User: The target is a DUF4287 domain-containing protein from Bacteroidota.

Target sequence: MNKINLTAYYATIKKKTGKTPGDFKTLAITKGYFENGILKPTIKAAEVIAWLKADFGLGHGHSLAIYHSLKEDVGQA

Starting nanobody sequence: EVQLQESGGGLVQAGGSLRLSCAASGSIISSFSMGWYRQAPGKQREVVAVISDNDYTSYVDSVKGRFTISRDNAKNTVYLQMNSLKPEDTAVYYCNVIGGIYRGGAEWGKGTLVTVSS

Folding the sequences together gives this model.
Amino acid sequence: MNKINLTAYYATIKKKTGKTPGDFKTLAITKGYFENGILKPTIKAAEVIAWLKADFGLGHGHSLAIYHSLKEDVGQA
Amino acid sequence: EVQLQESGGGLVQAGGSLRLSCAASGSIISSFSMGWYRQAPGKQREVVAVISDNDYTSYVDSVKGRFTISRDNAKNTVYLQMNSLKPEDTAVYYCNVIGGIYRGGAEWGKGTLVTVSS
């Protein structure tokens, strides 16, 4: 994913859904996608994309951008 | 670093209500996503509710409609209002920053025990 395009993608996602990447993270956490603060290794991009398309009507590229934001949520110092 | 202290637990009959508090110090919690977790005897600690740094809230299915997470940034405190309590809600409840477990940003507190009797 091109980092320059991510800011524009997140802005469009917020226009369409009212939600920020952090808001989608709260949903992903309570959906059971995370363990110990990290996206479970068993949760693949296709599953996240399918969820976001089904529940929020996001397109493939926007769904992938949200998936990218969830992967960046590792417990790095 | 963030230091967290849970309170408000107790013994309550099924159908009752409790309000848990999570007082934070050492850092301002408005910059973090915060979560309530619980651990029943013999089980792993599980997430219950999350509030984002943008105040968006989300809940596990088993507590939706019964529990409400909120925060008061002026008091640097996160709350969990628990209504319509059931015996299966019996657990030690903890709060923490989301993601802080891996950096040691906030150690788990002692938690607050909630016991729901029938």

Expert: Every structure and binding outcome discussed here is a computed prediction, not a measurement.

User: Numbering each chain sequentially, what happens when the first trial changes the binder's serine 52 to arginine?

Expert: Ser52, in CDR2, forms a hydrogen bond with the target's Asp23. The modelled interface deteriorates sharply, so the starting design remains the baseline. The variant cannot be placed reliably on the target. Arginine can pair with aspartate in principle, but it is probably too long for the space that serine occupies.

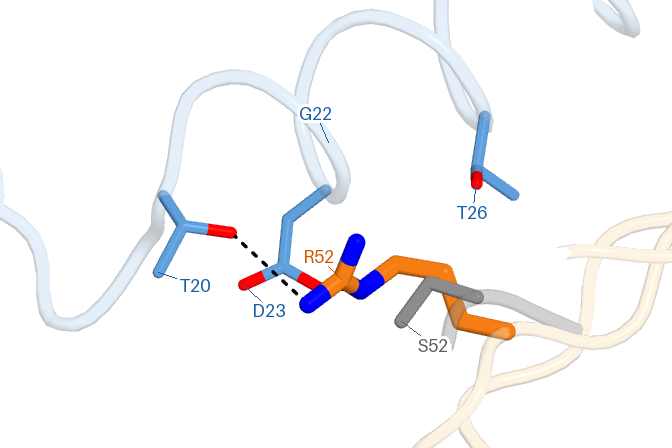
Serine 52 to arginine, with the old side chain in gray, the new one in orange, and target residues Thr20, Gly22, Asp23 and Thr26 in blue. The close-ups each come from a single predicted structure, whose polar contacts are dashed; some don't hold up in repeat predictions, and the text doesn't count them.

User: What about isoleucine 98 to leucine in the binder?

Expert: Ile98, in CDR3, rests against the target's Ile29. The modelled interaction is essentially unchanged, and the edit is not kept. Leucine meets the same residue, which suggests that this hydrophobic contact tolerates different branching.

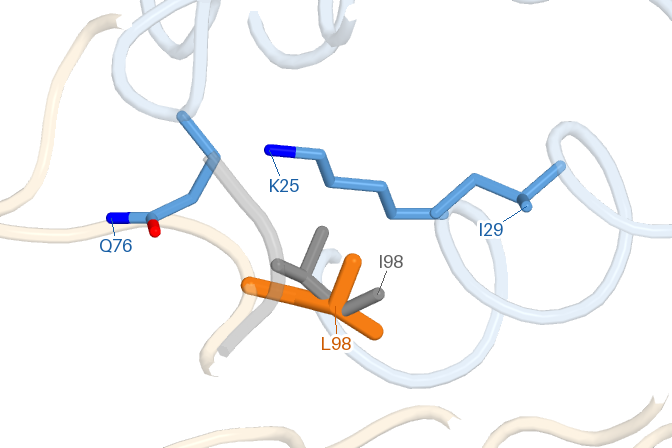
Isoleucine 98 to leucine, with target residues Lys25, Ile29 and Gln76.

User: How does the binder respond to changing tyrosine 56 to arginine?

Expert: Tyr56, in CDR2, lies against the target's Lys19, Asp23 and Leu27. The modelled interaction gets much weaker, and the baseline stays. No dependable binding arrangement emerges. A flexible, positive side chain may be a poor substitute for a broad ring beside a lysine and a leucine, even with an aspartate nearby.

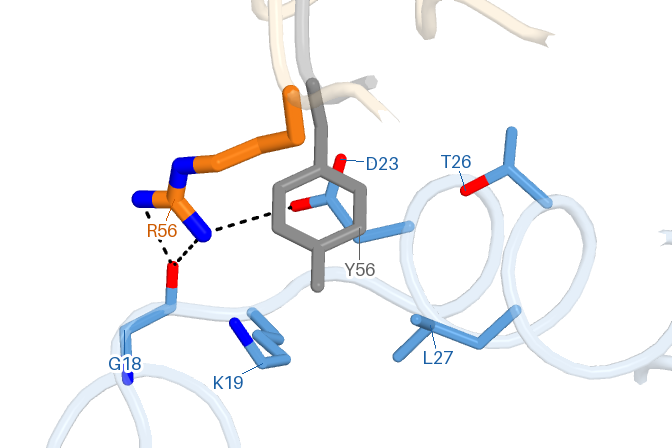
Tyrosine 56 to arginine, with target residues including Lys19, Asp23 and Leu27.

User: And the binder's serine 58 to glutamate?

Expert: Ser58, also in CDR2, sits against the target's Thr26, Leu27 and Thr30, and hydrogen bonds to Thr30. The modelled interface deteriorates, so serine stays. The prediction is too uncertain to assign new contacts, but glutamate plausibly brings too much length and charge to this uncharged patch of helix.

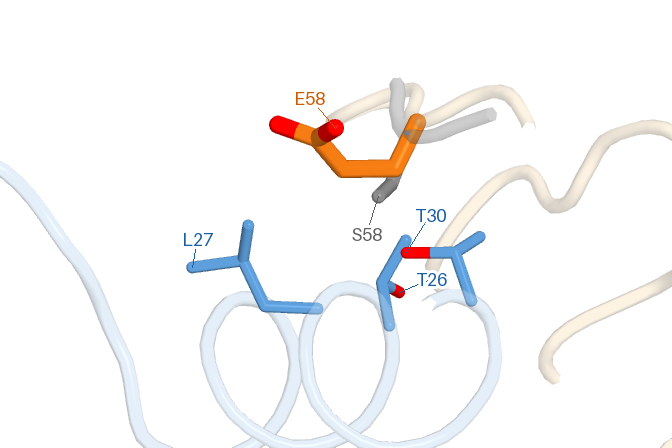
Serine 58 to glutamate, with target residues Thr26, Leu27 and Thr30.

User: What does changing the binder's asparagine 54 to serine do?

Expert: Asn54, in CDR2, only grazes the target's Thr20 and Asp23. The modelled interface improves, and this variant becomes the baseline. The binder shifts on the target, and Ser54 forms a hydrogen bond with Asp23. The shorter side chain may put its hydroxyl where the carboxylate can use it, though the shift could also contribute.

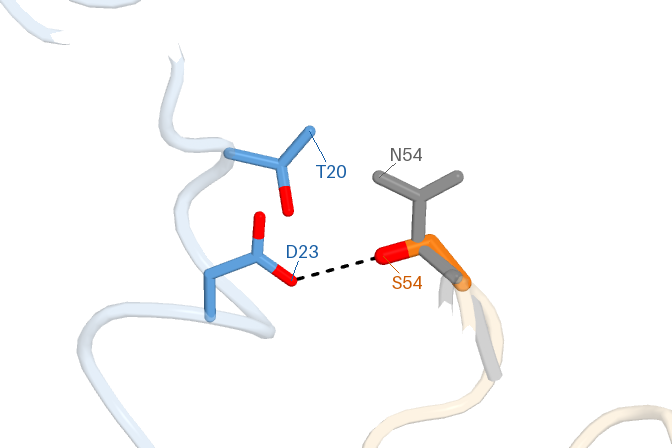
Asparagine 54 to serine, with target residues Thr20 and Asp23.

User: With Ser54 in the binder, what comes of isoleucine 98 to glutamine?

Expert: Ile98 still contacts the target's Ile29. The modelled interaction holds about level, so the baseline keeps isoleucine. Glutamine preserves that contact, and the binder's Tyr56 gains one with the target's Thr26. Since leucine and glutamine both serve, reaching Ile29 may matter more here than being strictly hydrophobic.

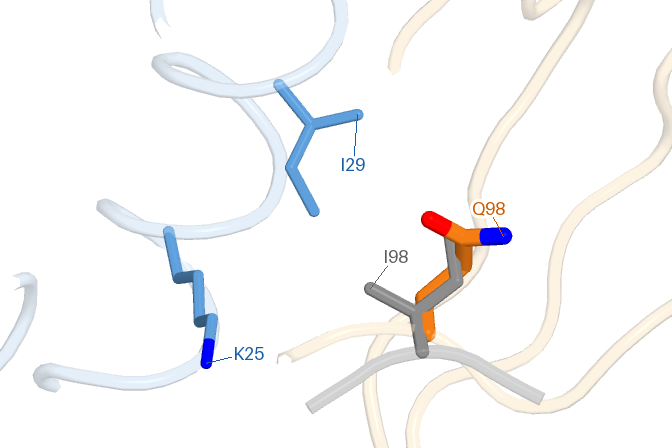
Isoleucine 98 to glutamine, with target residues Lys25 and Ile29.

User: How does isoleucine 51 to serine fare?

Expert: Ile51, in the binder's CDR2, makes only marginal contact with the target's Thr26. The modelled interaction gets weaker, and the edit is dropped. Serine has no consistent contact with the target. So small a contact loss hardly explains the result, but isoleucine here usually faces the nanobody core and may support CDR2 from within.

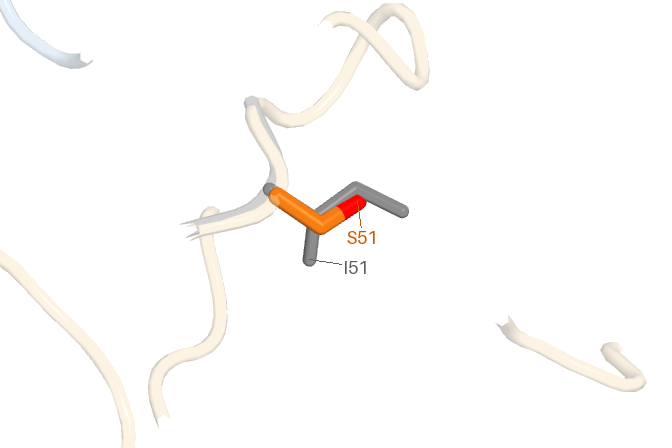
Isoleucine 51 to serine, with no target residue close enough to be drawn.

User: Suppose the edit is the binder's tyrosine 56 to serine?

Expert: The ring spans Lys19, Asp23 and Leu27 on the target. With serine, the modelled interface deteriorates greatly, leaving the baseline as it is. The binder has no trustworthy placement. Serine retains a hydroxyl but has neither the reach nor the surface of tyrosine, so a hydroxyl alone seems insufficient.

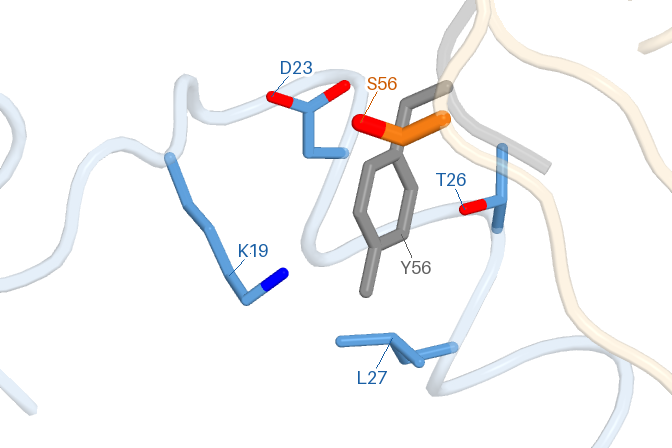
Tyrosine 56 to serine, with target residues Lys19, Asp23, Thr26 and Leu27.

User: What follows from changing the binder's serine 58 to glycine?

Expert: Ser58 touches the target's Thr26, Leu27 and Thr30, with a hydrogen bond to the last. The modelled interaction gets weaker, and serine is retained. Glycine only brushes the two threonines, and the binder shifts. Its Tyr56 gains contact with the target's Thr26, while its framework residue Val60 loses contact with Thr30. The serine side chain probably helps seat the binder on this helix.

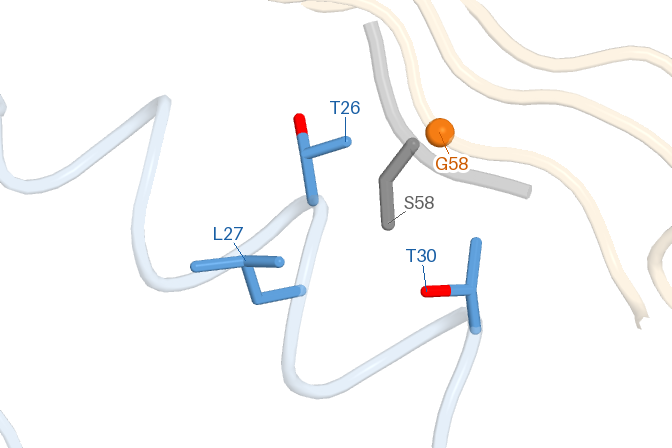
Serine 58 to glycine, with target residues Thr26, Leu27 and Thr30.

User: What about the binder's isoleucine 51 to histidine?

Expert: Ile51 just skims the target's Thr26. The modelled interface deteriorates, so the baseline stands. Histidine finds no lasting target contact, although the binder's Tyr56 picks up Thr26. Both a small polar residue and a larger ring fall short here, consistent with isoleucine having a structural role that the interface contacts do not reveal.

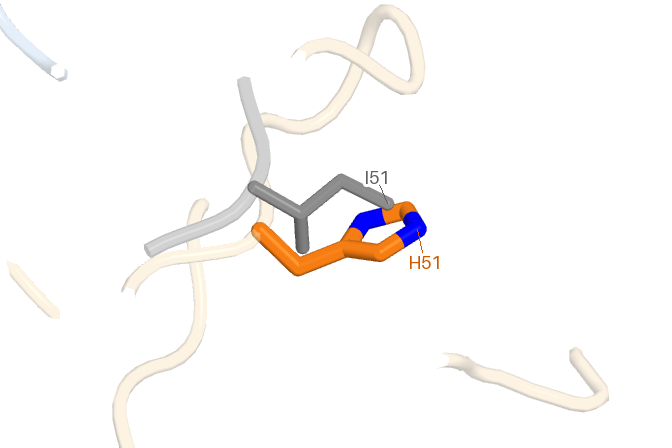
Isoleucine 51 to histidine, with no target residue near enough to be shown.

User: And tyrosine 56 to glutamate in the binder?

Expert: Tyr56 covers the target's Lys19, Asp23 and Leu27. The modelled interaction becomes far weaker, and the edit is discarded. The complex is too uncertain for its contacts to be read. Glutamate could attract the lysine, but it could also repel the aspartate, and it gives up the ring's packing surface.

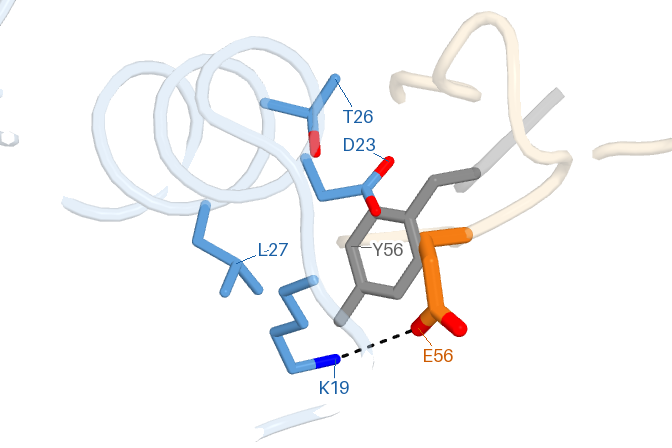
Tyrosine 56 to glutamate, with target residues Lys19, Asp23, Thr26 and Leu27.

User: How does tyrosine 56 to asparagine compare with the baseline?

Expert: The same contacts with the target's Lys19, Asp23 and Leu27 are at stake. The modelled interface deteriorates severely, and tyrosine stays. Again the binder cannot be positioned with confidence. Asparagine is neutral, like serine, so loss of the ring is a likelier common cause than unsuitable charge.

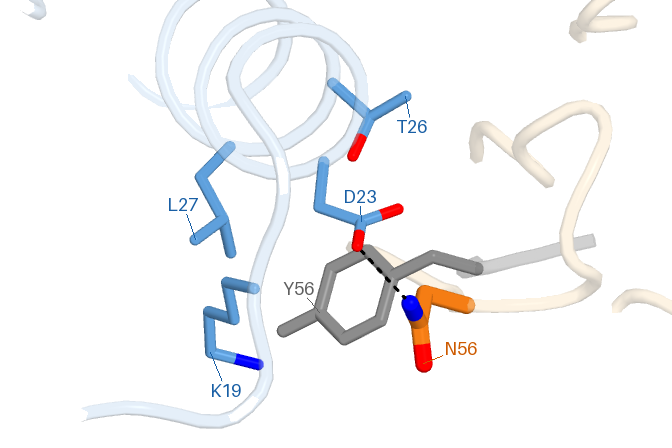
Tyrosine 56 to asparagine, with target residues Lys19, Asp23, Thr26 and Leu27.

User: What happens with the binder's serine 58 to asparagine?

Expert: Ser58 nestles against the target's Thr26, Leu27 and Thr30 and hydrogen bonds to Thr30. The modelled interaction gets weaker, so the edit is not carried forward. Asparagine touches the same residues and also bonds to Thr30, so the contacts do not explain the difference. Its larger amide may simply fit less comfortably.

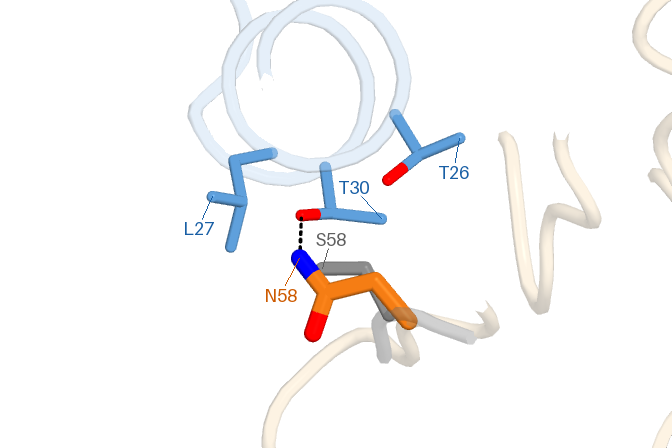
Serine 58 to asparagine, with target residues Thr26, Leu27 and Thr30.

User: What is the effect of serine 52 to glutamate?

Expert: The binder's Ser52 hydrogen bonds to the target's Asp23. The modelled interface deteriorates markedly, and the baseline is unchanged. No reliable arrangement is predicted. Glutamate would replace a hydrogen bond donor with a negative charge beside aspartate. Since arginine is also very costly here, size may be the shared problem.

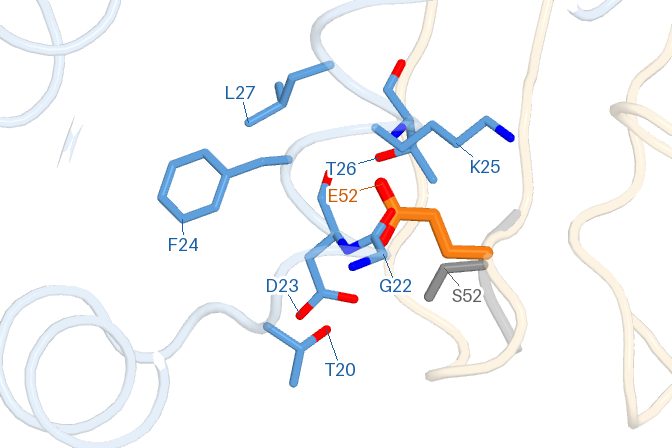
Serine 52 to glutamate, laid onto the earlier design's pose, with target residues including Thr20, Gly22, Asp23 and Thr26.

User: How about threonine 57 to proline?

Expert: Thr57 lies between Tyr56 and Ser58 in the binder's CDR2 and has no persistent target contact. The modelled interaction gets stronger, and Pro57 joins Ser54 in the baseline.

Proline makes no persistent contact either, but nearby contacts change. The binder's Ser52 now also presses against the target's Asp23, and its Ser58 gains a hydrogen bond to the backbone of the target's Thr26, while its Ser54 loses the bond to Asp23. Proline restricts backbone motion, so it may hold CDR2 in a shape that suits the helix.

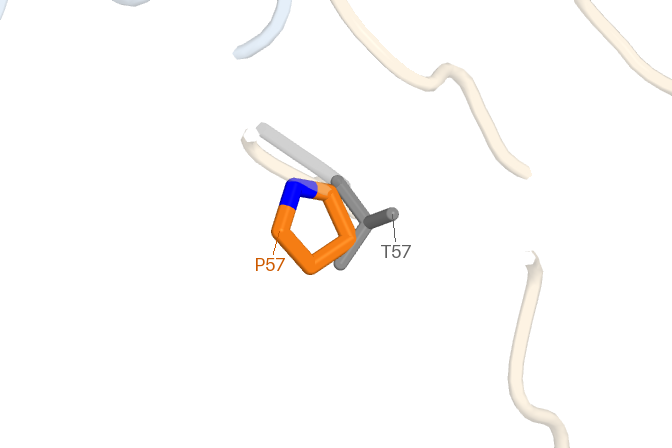
Threonine 57 to proline, with no target residue close enough to be drawn.

User: On this baseline, what does serine 58 to glycine do?

Expert: The binder's Ser58 contacts the target's Thr26, Leu27 and Thr30, now with hydrogen bonds to both Thr30 and the Thr26 backbone. The modelled interface deteriorates steeply, and serine stays. Glycine touches the threonines only lightly, the binder moves, and its Val60 again loses the target's Thr30. The cost is greater than in the earlier glycine trial, perhaps because serine contributes more alongside Pro57.

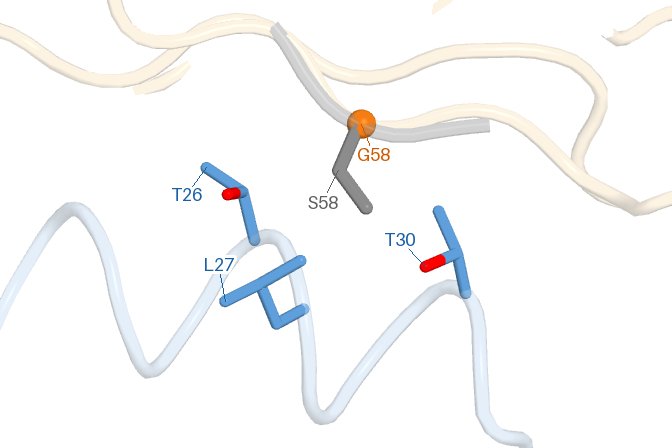
Serine 58 to glycine, shown beside target residues Thr26, Leu27 and Thr30.

User: What comes of the binder's tyrosine 56 to valine?

Expert: Tyr56 still leans on the target's Lys19, Asp23 and Leu27. The modelled interaction gets much weaker, so the baseline holds. The prediction settles on no credible placement. Valine is hydrophobic, but it is short and branched, and probably cannot span the patch that the ring covers.

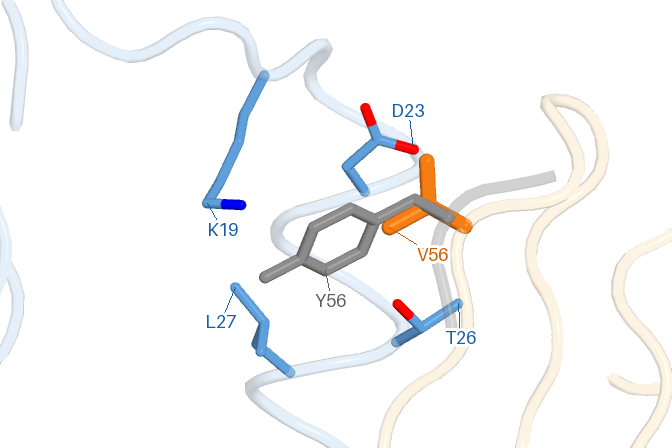
Tyrosine 56 to valine, with target residues Lys19, Asp23, Thr26 and Leu27.

User: And tyrosine 56 to isoleucine?

Expert: This replaces the same ring against the target's Lys19, Asp23 and Leu27. The modelled interface deteriorates heavily, and the edit is set aside. Of those partners, isoleucine retains only Asp23. The target's Thr26 gains contact with the binder's Ser52 but loses its packing against Ser58, and the binder's Asp53 comes close to the like-charged Asp23. Hydrophobic bulk apparently cannot replace the ring's reach and flat shape.

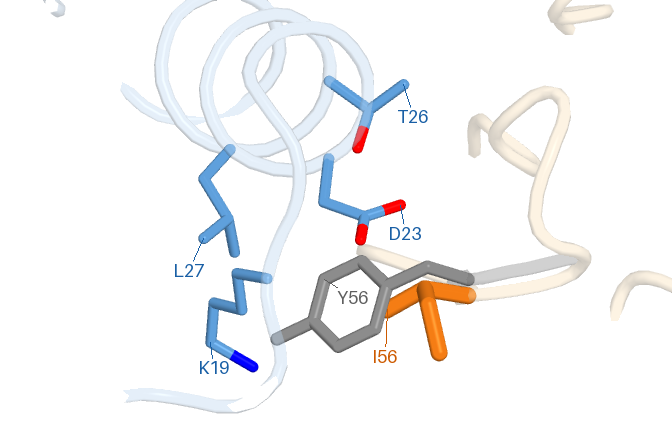
Tyrosine 56 to isoleucine, with target residues Lys19, Asp23, Thr26 and Leu27.

User: What does glycine 99 to leucine do?

Expert: Gly99, in the binder's CDR3, has only a glancing contact with the target's Lys25. The modelled interaction gets much stronger, and the variant becomes the baseline.

Leucine itself merely grazes the target's Asp73, but the binder shifts and gains contacts elsewhere. Its Val47 meets the target's Thr30, its Ile98 meets Gly37, and its Ile101 meets Ile38. The benefit therefore looks indirect: replacing a flexible glycine may reshape or steady CDR3 so that it reaches this target loop.

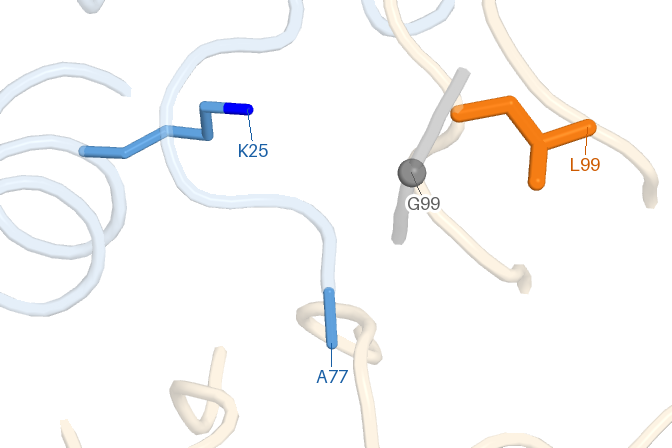
Glycine 99 to leucine, with target residues Lys25 and Ala77.

User: Which design is best overall?

Expert: It combines asparagine 54 to serine, threonine 57 to proline and glycine 99 to leucine. Its modelled interface improves greatly over the starting design and is predicted with confidence.

Final sequence: EVQLQESGGGLVQAGGSLRLSCAASGSIISSFSMGWYRQAPGKQREVVAVISDSDYPSYVDSVKGRFTISRDNAKNTVYLQMNSLKPEDTAVYYCNVILGIYRGGAEWGKGTLVTVSS

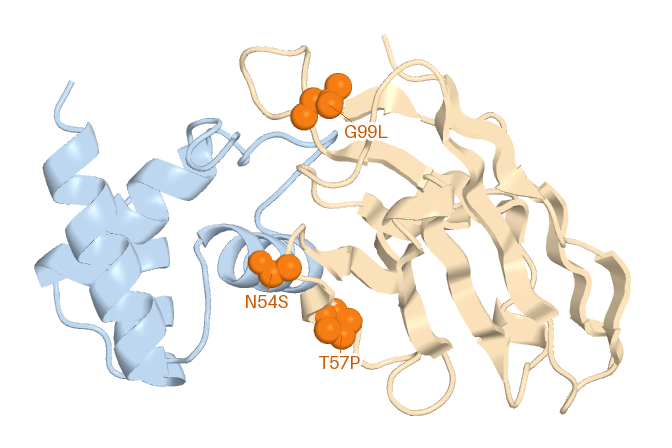
The whole final complex, with the target in pale blue, the binder in pale orange, and the side chains that differ from the start as orange spheres.

User: What does this target want from a binder?

Expert: The predictions favor a close fit between CDR2 and the helical target surface from Asp23 to Thr30. That means tyrosine at binder position 56, spanning the target's Lys19, Asp23 and Leu27, and small hydroxyl side chains at binder positions 52 and 58, bonding to Asp23 and Thr30 respectively.

Around that center, the binder's Val47, Val50 and Ile98 gather on the target's Ile29, with position 98 accepting leucine or glutamine on earlier baselines. In the final model, the binder also reaches the target's loops: its Ile101 contacts Ile38, its Tyr102 hydrogen bonds to Glu72, and its Trp108 hydrogen bonds to Asn36, though no trial tests those positions. The predictions also favor Ser54, Pro57 and Leu99 in the binder. None is a main contact in the final model, so they may help by positioning their neighbors.

The edits to avoid in the binder are long, charged residues at 52, polar replacements for Ile51, and either removing or enlarging the side chain of Ser58. Charged, small polar and aliphatic substitutes for Tyr56 all make the modelled interaction much weaker, while other aromatic residues there remain untested.